# A nanobody against a GAT domain-containing protein from Nepenthes gracilis

The starting design is a 114-residue nanobody (VHH), modelled with its three binding loops against a largely helical surface of a GAT domain-containing protein from Nepenthes gracilis.

Target sequence, possibly one domain of the protein: MQASVGMPINALRRLDETTASEVESSSIESMRNVMDLLANMLQAIDPKNHMAVKDKVIVDLIDRCRANQTKLMQMLTTTVDEGLLALGLELNDALQCALDKHDAIRFVLSVGHAWML

Starting nanobody: QVQLVESGGGLVQAEGSLRLSCLVSGDTFSRALLGWYRQAPGKQREFVARILKNEPTGYADSVRGRFTISKDNSKKTLYLQMGSLQPEDTAVYYCRLWAGGDYWGQGTQVTVSS

Backbone model:
Amino acid sequence: MQASVGMPINALRRLDETTASEVESSSIESMRNVMDLLANMLQAIDPKNHMAVKDKVIVDLIDRCRANQTKLMQMLTTTVDEGLLALGLELNDALQCALDKHDAIRFVLSVGHAWML
Amino acid sequence: QVQLVESGGGLVQAEGSLRLSCLVSGDTFSRALLGWYRQAPGKQREFVARILKNEPTGYADSVRGRFTISKDNSKKTLYLQMGSLQPEDTAVYYCRLWAGGDYWGQGTQVTVSS
């Protein structure tokens, strides 16, 4: 809720708490960049070429996004920072959406393979 | 529409126990982030405990070891088991649900007498 609280001089003297919150915010931004790259690559997959979903870069980004989702949820379990909670929950929804899109493409590929057998 | 209804509050002596319940309507319970918050008179609402959809839990330092959050997906009910209660735990306790939206119950009063 209070994500816009400024940084008065007294707040700078509690570096542990401030540093941890800044690290968490930086981690969320980094996680969003990885997710955005994955989402862009998934959107660019030719609908006629589902095998592109097995590209090594996409597989790596999926693994990183799944790991990031786990780290994100652990961070959000105890945070008292309402701004961080809101940003993190929004990111988690976006992460799940990207991972579901990947899984849907993989399911189509799996069903297509079964047809050929 | 999501609605949250707390129950189980009341008056209890110090060192006593209470169990709060929060019944949630709608389809969002099993995928939601759920939590308990409290607000003492004249203070800001503060975090108490949180449980994720896959059941990792977190606690405020002031209640760790004394309170236990849990849920029952089949009953769509969130619980807070409160033990070793102290007068400082006196507050209105609120159930919170986050699942694409941010929802709060109306609160239940817990009063701990010395």
């Amino acid at each position: 809720m209070q994500a816009s609280v400024g940084m008065p001089i007294n707040a700078l003297r509690r570096l542990d708490e401030t540093t941890a919150s800044e690290v968490e915010s930086s981690s969320i931004e980094s996680m969003r960049n990885v997710m955005d790259l994955l989402a862009n690559m998934l959107q660019a997959i030719d609908p006629k070429n589902h095998m592109a979903v097995k590209d090594k870069v996409i597989v790596d980004l999926i693994d990183r996004c799944r790991a990031n989702q786990t780290k994100l949820m652990q961070m959000l379990t105890t945070t008292v920072d309402e701004g961080l909670l809101a940003l993190g929950l929004e990111l988690n929804d976006a992460l799940q959406c990207a991972l579901d899109k990947h899984d849907a493409i993989r399911f189509v590929l799996s069903v297509g393979h079964a047809w050929m057998l | 529409q999501v609605q949250l209804v707390e129950s189980g509050g009341g008056l209890v002596q110090a060192e006593g126990s209470l169990r709060l319940s929060c019944l949630v309507s709608g389809d969002t319970f099993s995928r939601a982030l759920l939590g308990w918050y409290r607000q003492a008179p004249g203070k800001q609402r503060e975090f108490v405990a949180r449980i994720l959809k896959n059941e990792p839990t977190g606690y405020a330092d002031s209640v760790r070891g004394r309170f236990t959050i849990s849920k029952d997906n089949s009953k769509k009910t969130l619980y807070l088991q409160m033990g070793s209660l102290q007068p400082e735990d006196t507050a209105v306790y609120y159930c919170r649900l986050w699942a694409g939206g941010d929802y709060w119950g109306q609160g239940t009063q817990v009063t701990v007498s010395s």

Numbering runs sequentially along each chain and follows no antibody scheme. In the binder's CDR2, Arg50 hydrogen-bonds to the backbone of target Leu76 and Thr79 and lies against Leu85, while binder Leu52 meets target Met73. Leu33 of CDR1 and Trp98 of CDR3 both rest on target Leu89, and Arg96 of CDR3 forms a salt bridge with target Glu82.

All structures and changes in binding described here are computed, and none has been checked by experiment. Each candidate carries mutations in the binder and is compared with its parent, the best design up to that point.

## Arg50→Gly

Arg50 holds the target backbone at Leu76 and Thr79 and leans on Leu85. With glycine in its place, the candidate scores below the parent and is set aside. It has no reliable pose, plausibly because glycine supplies neither the arginine's hydrogen-bond donors nor its long packing surface.

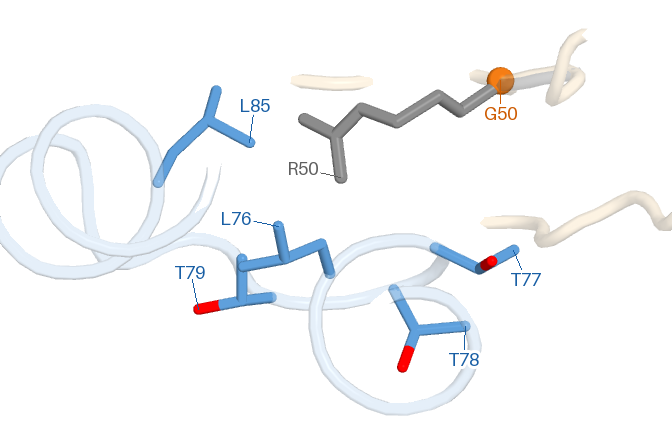
Arg50→Gly laid onto the parent's pose, with the old side chain gray, the new residue orange, and target Leu76 to Thr79 and Leu85 blue. Dashes in these pictures mark polar contacts in a single prediction; a bond that most other predictions lack is treated as absent in the text.

## Glu55→Gly

Glu55, in CDR2, makes no lasting contact with the target. Changing it to glycine leaves predicted binding about the same, and the parent stays. Gly55 makes no steady contact either, which suggests that the interface has little use for this side chain.

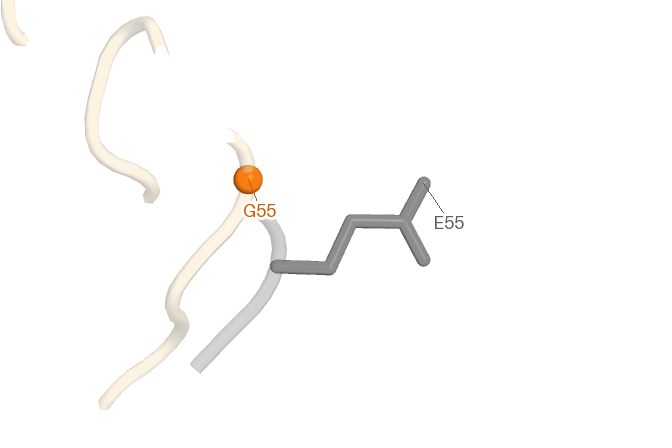
Glu55→Gly, with no target residue near enough to show.

## Thr57→Ile and Gly100→Ser

Thr57 in CDR2 grazes target Thr77, and Gly100 in CDR3 just reaches target Asp93. The pair of mutations is predicted to diminish binding and is dropped. The nanobody can no longer be placed with confidence. Added bulk at the rim could be responsible, but such light contacts do not identify a cause.

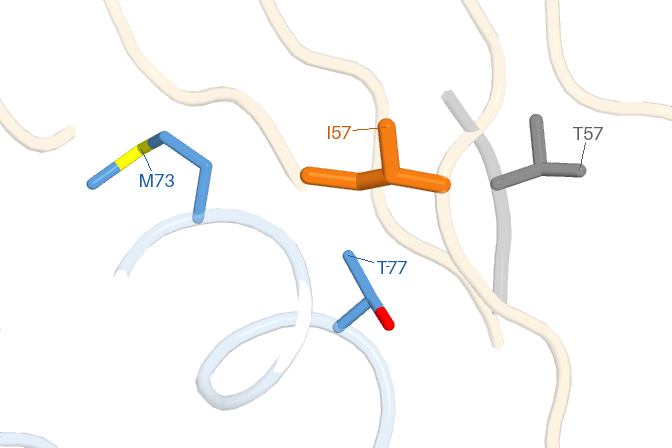
Thr57→Ile beside target Met73 and Thr77.

## Arg50→Leu and Trp98→His

This candidate alters both the arginine bonded to the target backbone and the tryptophan covering target Leu89. It is predicted to bind more weakly, so the parent stands. No dependable pose emerges. A leucine side chain cannot donate hydrogen bonds, and histidine offers less nonpolar surface than tryptophan, so either mutation may contribute.

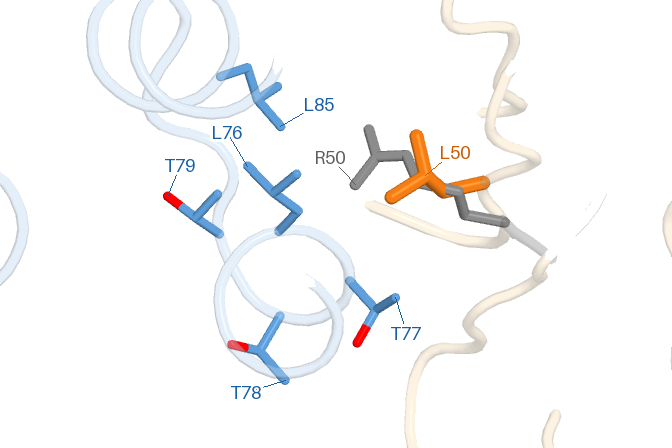
Arg50→Leu with target Leu76 to Thr79 and Leu85.

## Pro56→Leu

Pro56, in CDR2, only brushes target Thr77. Leucine here is predicted to boost binding, and the candidate becomes the parent. Leu56 lies against target Met73, Gln74 and Thr77. Its longer nonpolar side chain probably covers a part of the helix that the compact proline ring cannot reach.

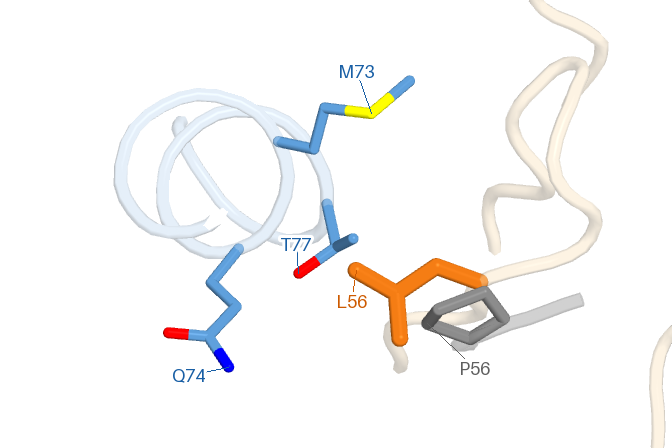
Pro56→Leu with target Met73, Gln74 and Thr77.

## Tyr59→Leu and Arg96→Gly

Tyr59 of CDR2 has a glancing contact with target Thr78, while Arg96 pairs with target Glu82. The double mutant scores far below the parent and is discarded. Its placement on the target is uncertain. Loss of the salt bridge is the likelier cause, although this candidate alone cannot separate the two mutations.

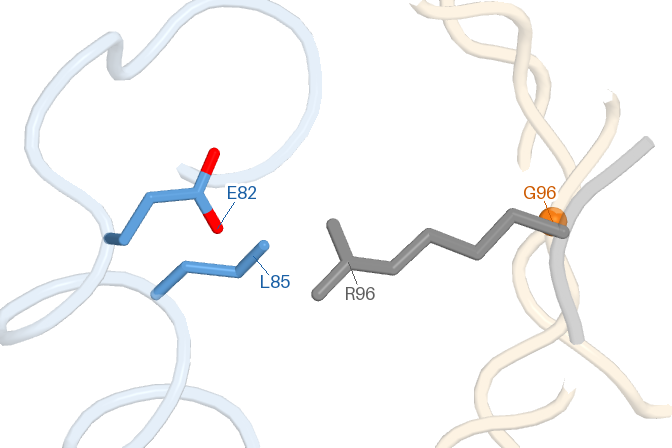
Arg96→Gly with target Glu82 and Leu85.

## Trp98→Leu and Gly100→Asp

Within CDR3, Trp98 rests on target Leu89, and Gly100 has no persistent contact in this parent. The candidate is predicted to bind more tightly, and both mutations are carried forward. Leu98 meets target Leu85 as well as Leu89, Asp100 finds no steady partner, and binder Leu56 loses its packing against target Thr77. Leucine may fit between the two target leucines better than a broad indole ring does, though an indirect effect of Asp100 remains possible.

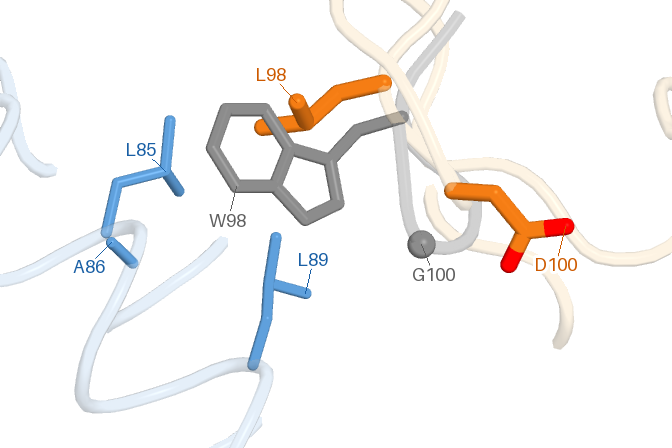
Trp98→Leu and Gly100→Asp with target Leu85, Ala86 and Leu89.

## Arg50→Thr and Leu98→Val

Besides its hydrogen bonds, Arg50 now contacts target Thr77 and Leu85, while Leu98 spans target Leu85 and Leu89. Shortening both side chains is predicted to diminish binding sharply, and neither mutation is kept. The model yields no trustworthy pose. Threonine is probably too short to replace the arginine's bonds, and valine may give up some packing too.

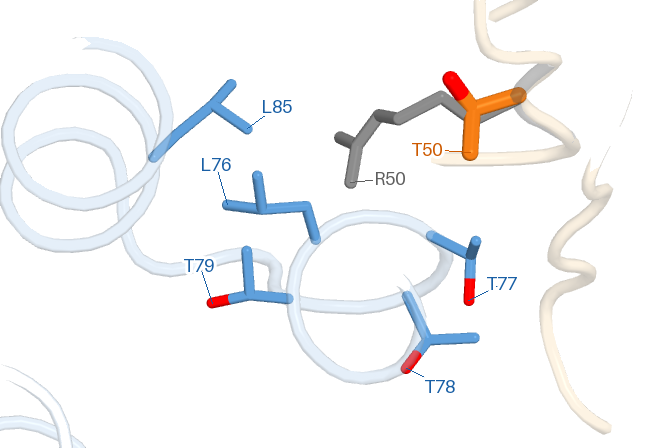
Arg50→Thr laid onto the parent's pose, with target Leu76 to Thr79 and Leu85.

## Asn54→Asp and Gly58→Asp

In CDR2, Asn54 sits against target Met73, and Gly58 skims target Thr77 and Thr78. With aspartate at both positions, the candidate scores far below the parent, which is retained. No clear binding mode remains. Carboxylates are costly to bury without a partner, and a side chain at position 58 may also crowd the target.

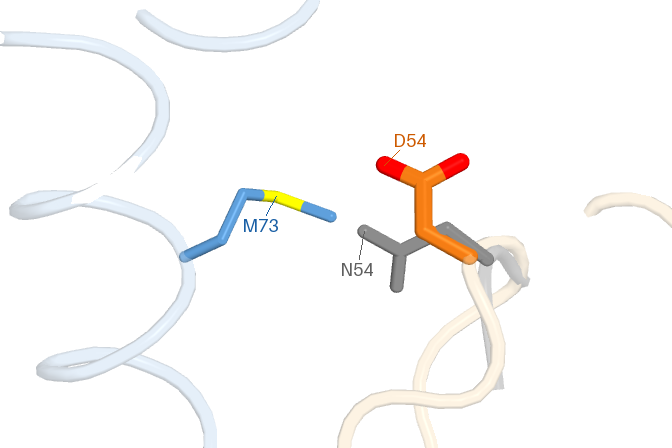
Asn54→Asp laid onto the parent's pose, beside target Met73.

## Leu33→Thr

Leu33 gives CDR1 a nonpolar contact with target Leu89. The threonine variant scores above the parent and replaces it. Thr33 scarcely reaches Leu89, but binder Leu52 gains packing against target Leu76, and binder Leu56 against target Gln74 and Thr77. A smaller residue here may let CDR2 settle closer, trading one local contact for a better fit nearby.

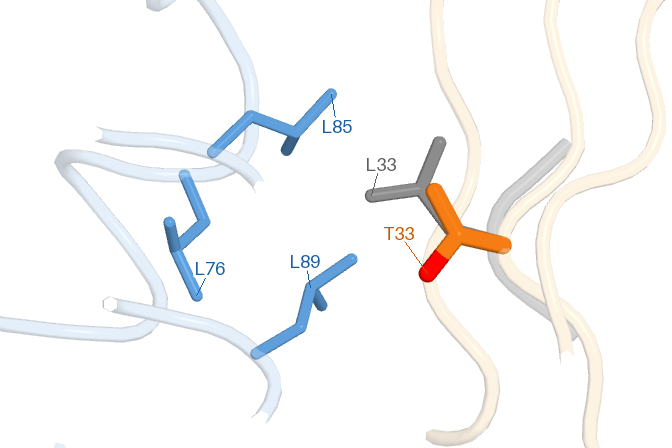
Leu33→Thr with target Leu76, Leu85 and Leu89.

## Leu34→Met and Thr57→Ala

Leu34 of CDR1 has no regular contact with the target, and Thr57 lightly touches target Thr77. Together the mutations are predicted to boost binding, and both enter the parent. The new residues contact the target no more than the old ones did. Elsewhere, binder Thr33 closes onto target Leu89, and binder Leu56 releases target Gln74. A subtle shift of the loops is possible, but the contacts do not explain the gain or assign it to either mutation.

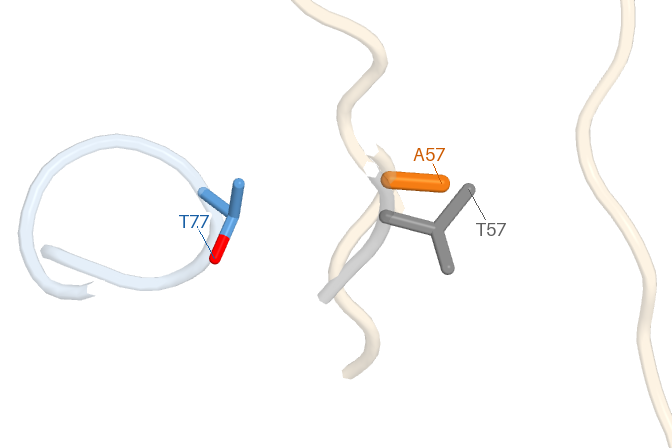
Thr57→Ala beside target Thr77.

## Tyr59→Leu and Asp102→Ser

Tyr59 grazes target Thr77 and Thr78, while Asp102 of CDR3 holds a negative charge close to that of target Glu82. The candidate scores about level with the parent and is not adopted. Leu59 retains a faint contact with Thr78, and Ser102 has no steady partner. Removing the like charge might be expected to help, yet no net benefit appears in this pairing.

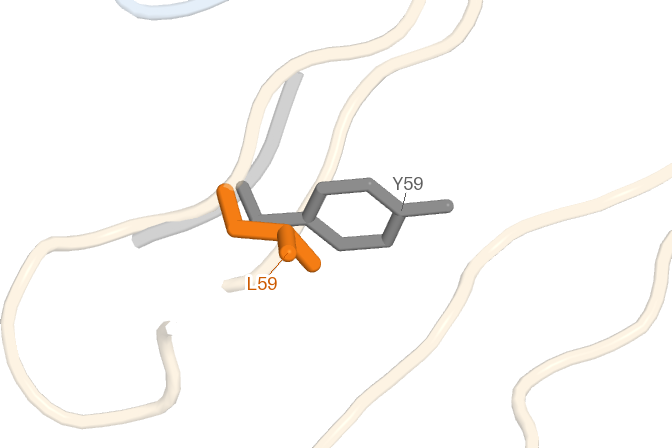
Tyr59→Leu, with no target residue close enough to be drawn.

## Thr33→Ala and Leu98→Phe

In this parent, Thr33 rests on target Leu89 and Leu98 on target Leu85. Shrinking the first and enlarging the second makes little difference to predicted binding, so the parent remains. Ala33 still meets Leu89, and Phe98 covers both target leucines. The patch may accept several side-chain shapes, or the two effects may cancel.

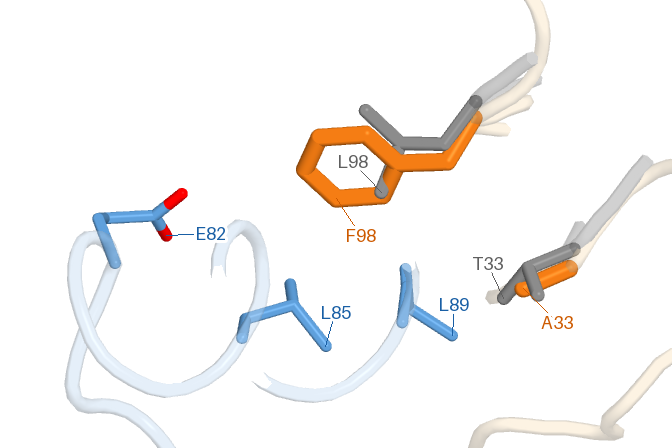
Leu98→Phe and Thr33→Ala with target Glu82, Leu85 and Leu89.

## Gly58→Ser

Gly58 makes only marginal contact with target Thr77 and Thr78. The serine variant is predicted to bind far more weakly and is set aside. Ser58 hydrogen-bonds to target Glu82 and lies against it, but the nanobody is now in a different pose. The parent's arrangement probably depends on glycine's small size or backbone freedom, and a new hydrogen bond does not appear to make up for losing it.

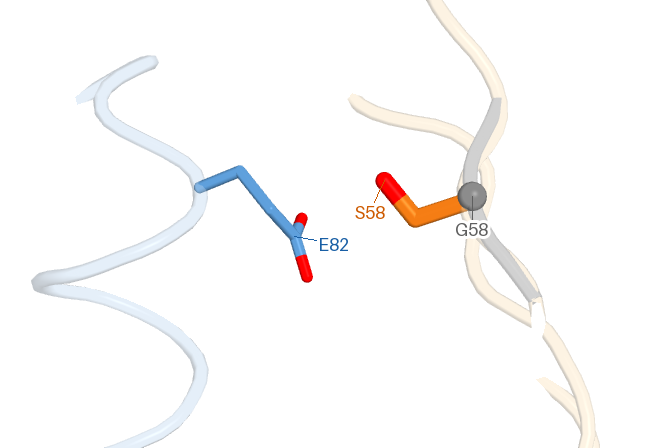
Gly58→Ser beside target Glu82, with the parent laid onto the new pose.

## Tyr59→Leu

Tyr59, at the fringe of target Thr77 and Thr78, is now mutated alone. Predicted binding is essentially unchanged, and the tyrosine stays. Leu59 just reaches Thr78, and binder Asp102 no longer lies close to target Glu82. This tolerance points to Arg96→Gly as the cause of the earlier large drop, although that candidate had a different parent.

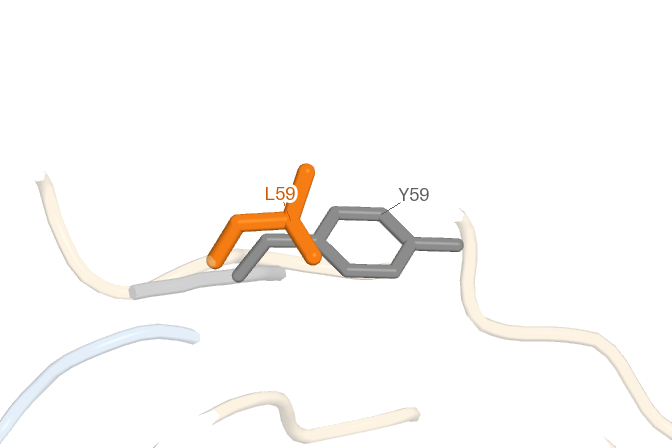
Tyr59→Leu, with no target residue in drawing range.

## Ala57→Gly and Gly58→Asp

Ala57 brushes target Thr77, and Gly58 passes lightly over target Thr77 and Thr78. This candidate scores far below the parent and is not kept. It lacks a well-defined pose. Asp58 is the stronger suspect, since every candidate that replaces Gly58 fares much worse, though added flexibility at position 57 may contribute.

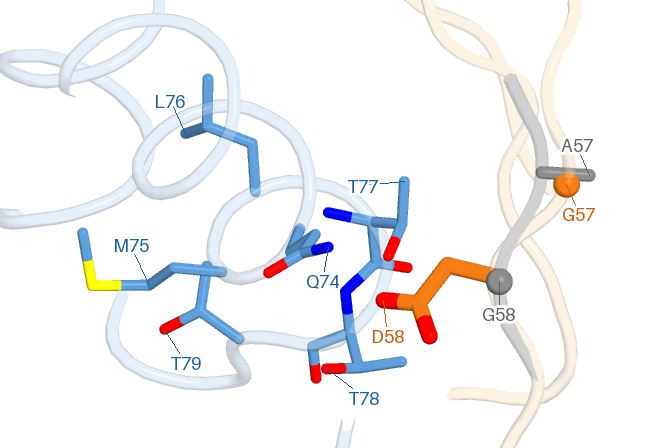
Gly58→Asp and Ala57→Gly laid onto the parent's pose, with target Gln74 to Thr79.

## The resulting design

The best design is the one produced by Leu34→Met and Thr57→Ala, which also inherits Pro56→Leu, Trp98→Leu, Gly100→Asp and Leu33→Thr. It scores far above the starting nanobody, and its interface is predicted with confidence.

Final sequence: QVQLVESGGGLVQAEGSLRLSCLVSGDTFSRATMGWYRQAPGKQREFVARILKNELAGYADSVRGRFTISKDNSKKTLYLQMGSLQPEDTAVYYCRLLADGDYWGQGTQVTVSS

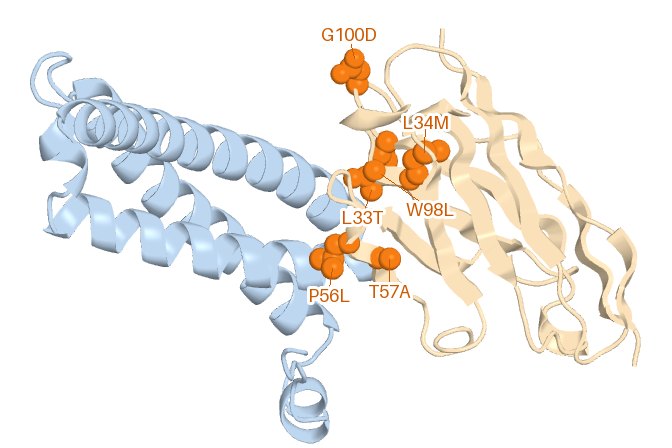
The final complex, with the target pale blue, the binder pale orange, and side chains that differ from the start as orange spheres.

## What this target wants from a binder

The predictions favor arginine anchors beside a nonpolar contact surface. Binder Arg50 bonds to the backbone of target Leu76 and Thr79, and binder Arg96 pairs with target Glu82. Leucines at binder positions 52 and 56 together cover target Met73, Leu76 and Thr77. In the final model, binder Lys53 also forms a salt bridge with target Asp93, and framework Phe47 rests on target Thr78 and Val80, although no mutation tests positions 47, 52 or 53.

Opposite target Leu85 and Leu89, the predictions favor a small residue at binder position 33 and a hydrophobic one at 98. Threonine with leucine serves about as well as alanine with phenylalanine. Positions 55 and 59 tolerate the substitutions tried.

The changes to avoid, on the computed evidence, are removing either anchoring arginine and placing a side chain at position 58. Gly58 hardly touches the target, yet even serine there changes the modelled pose.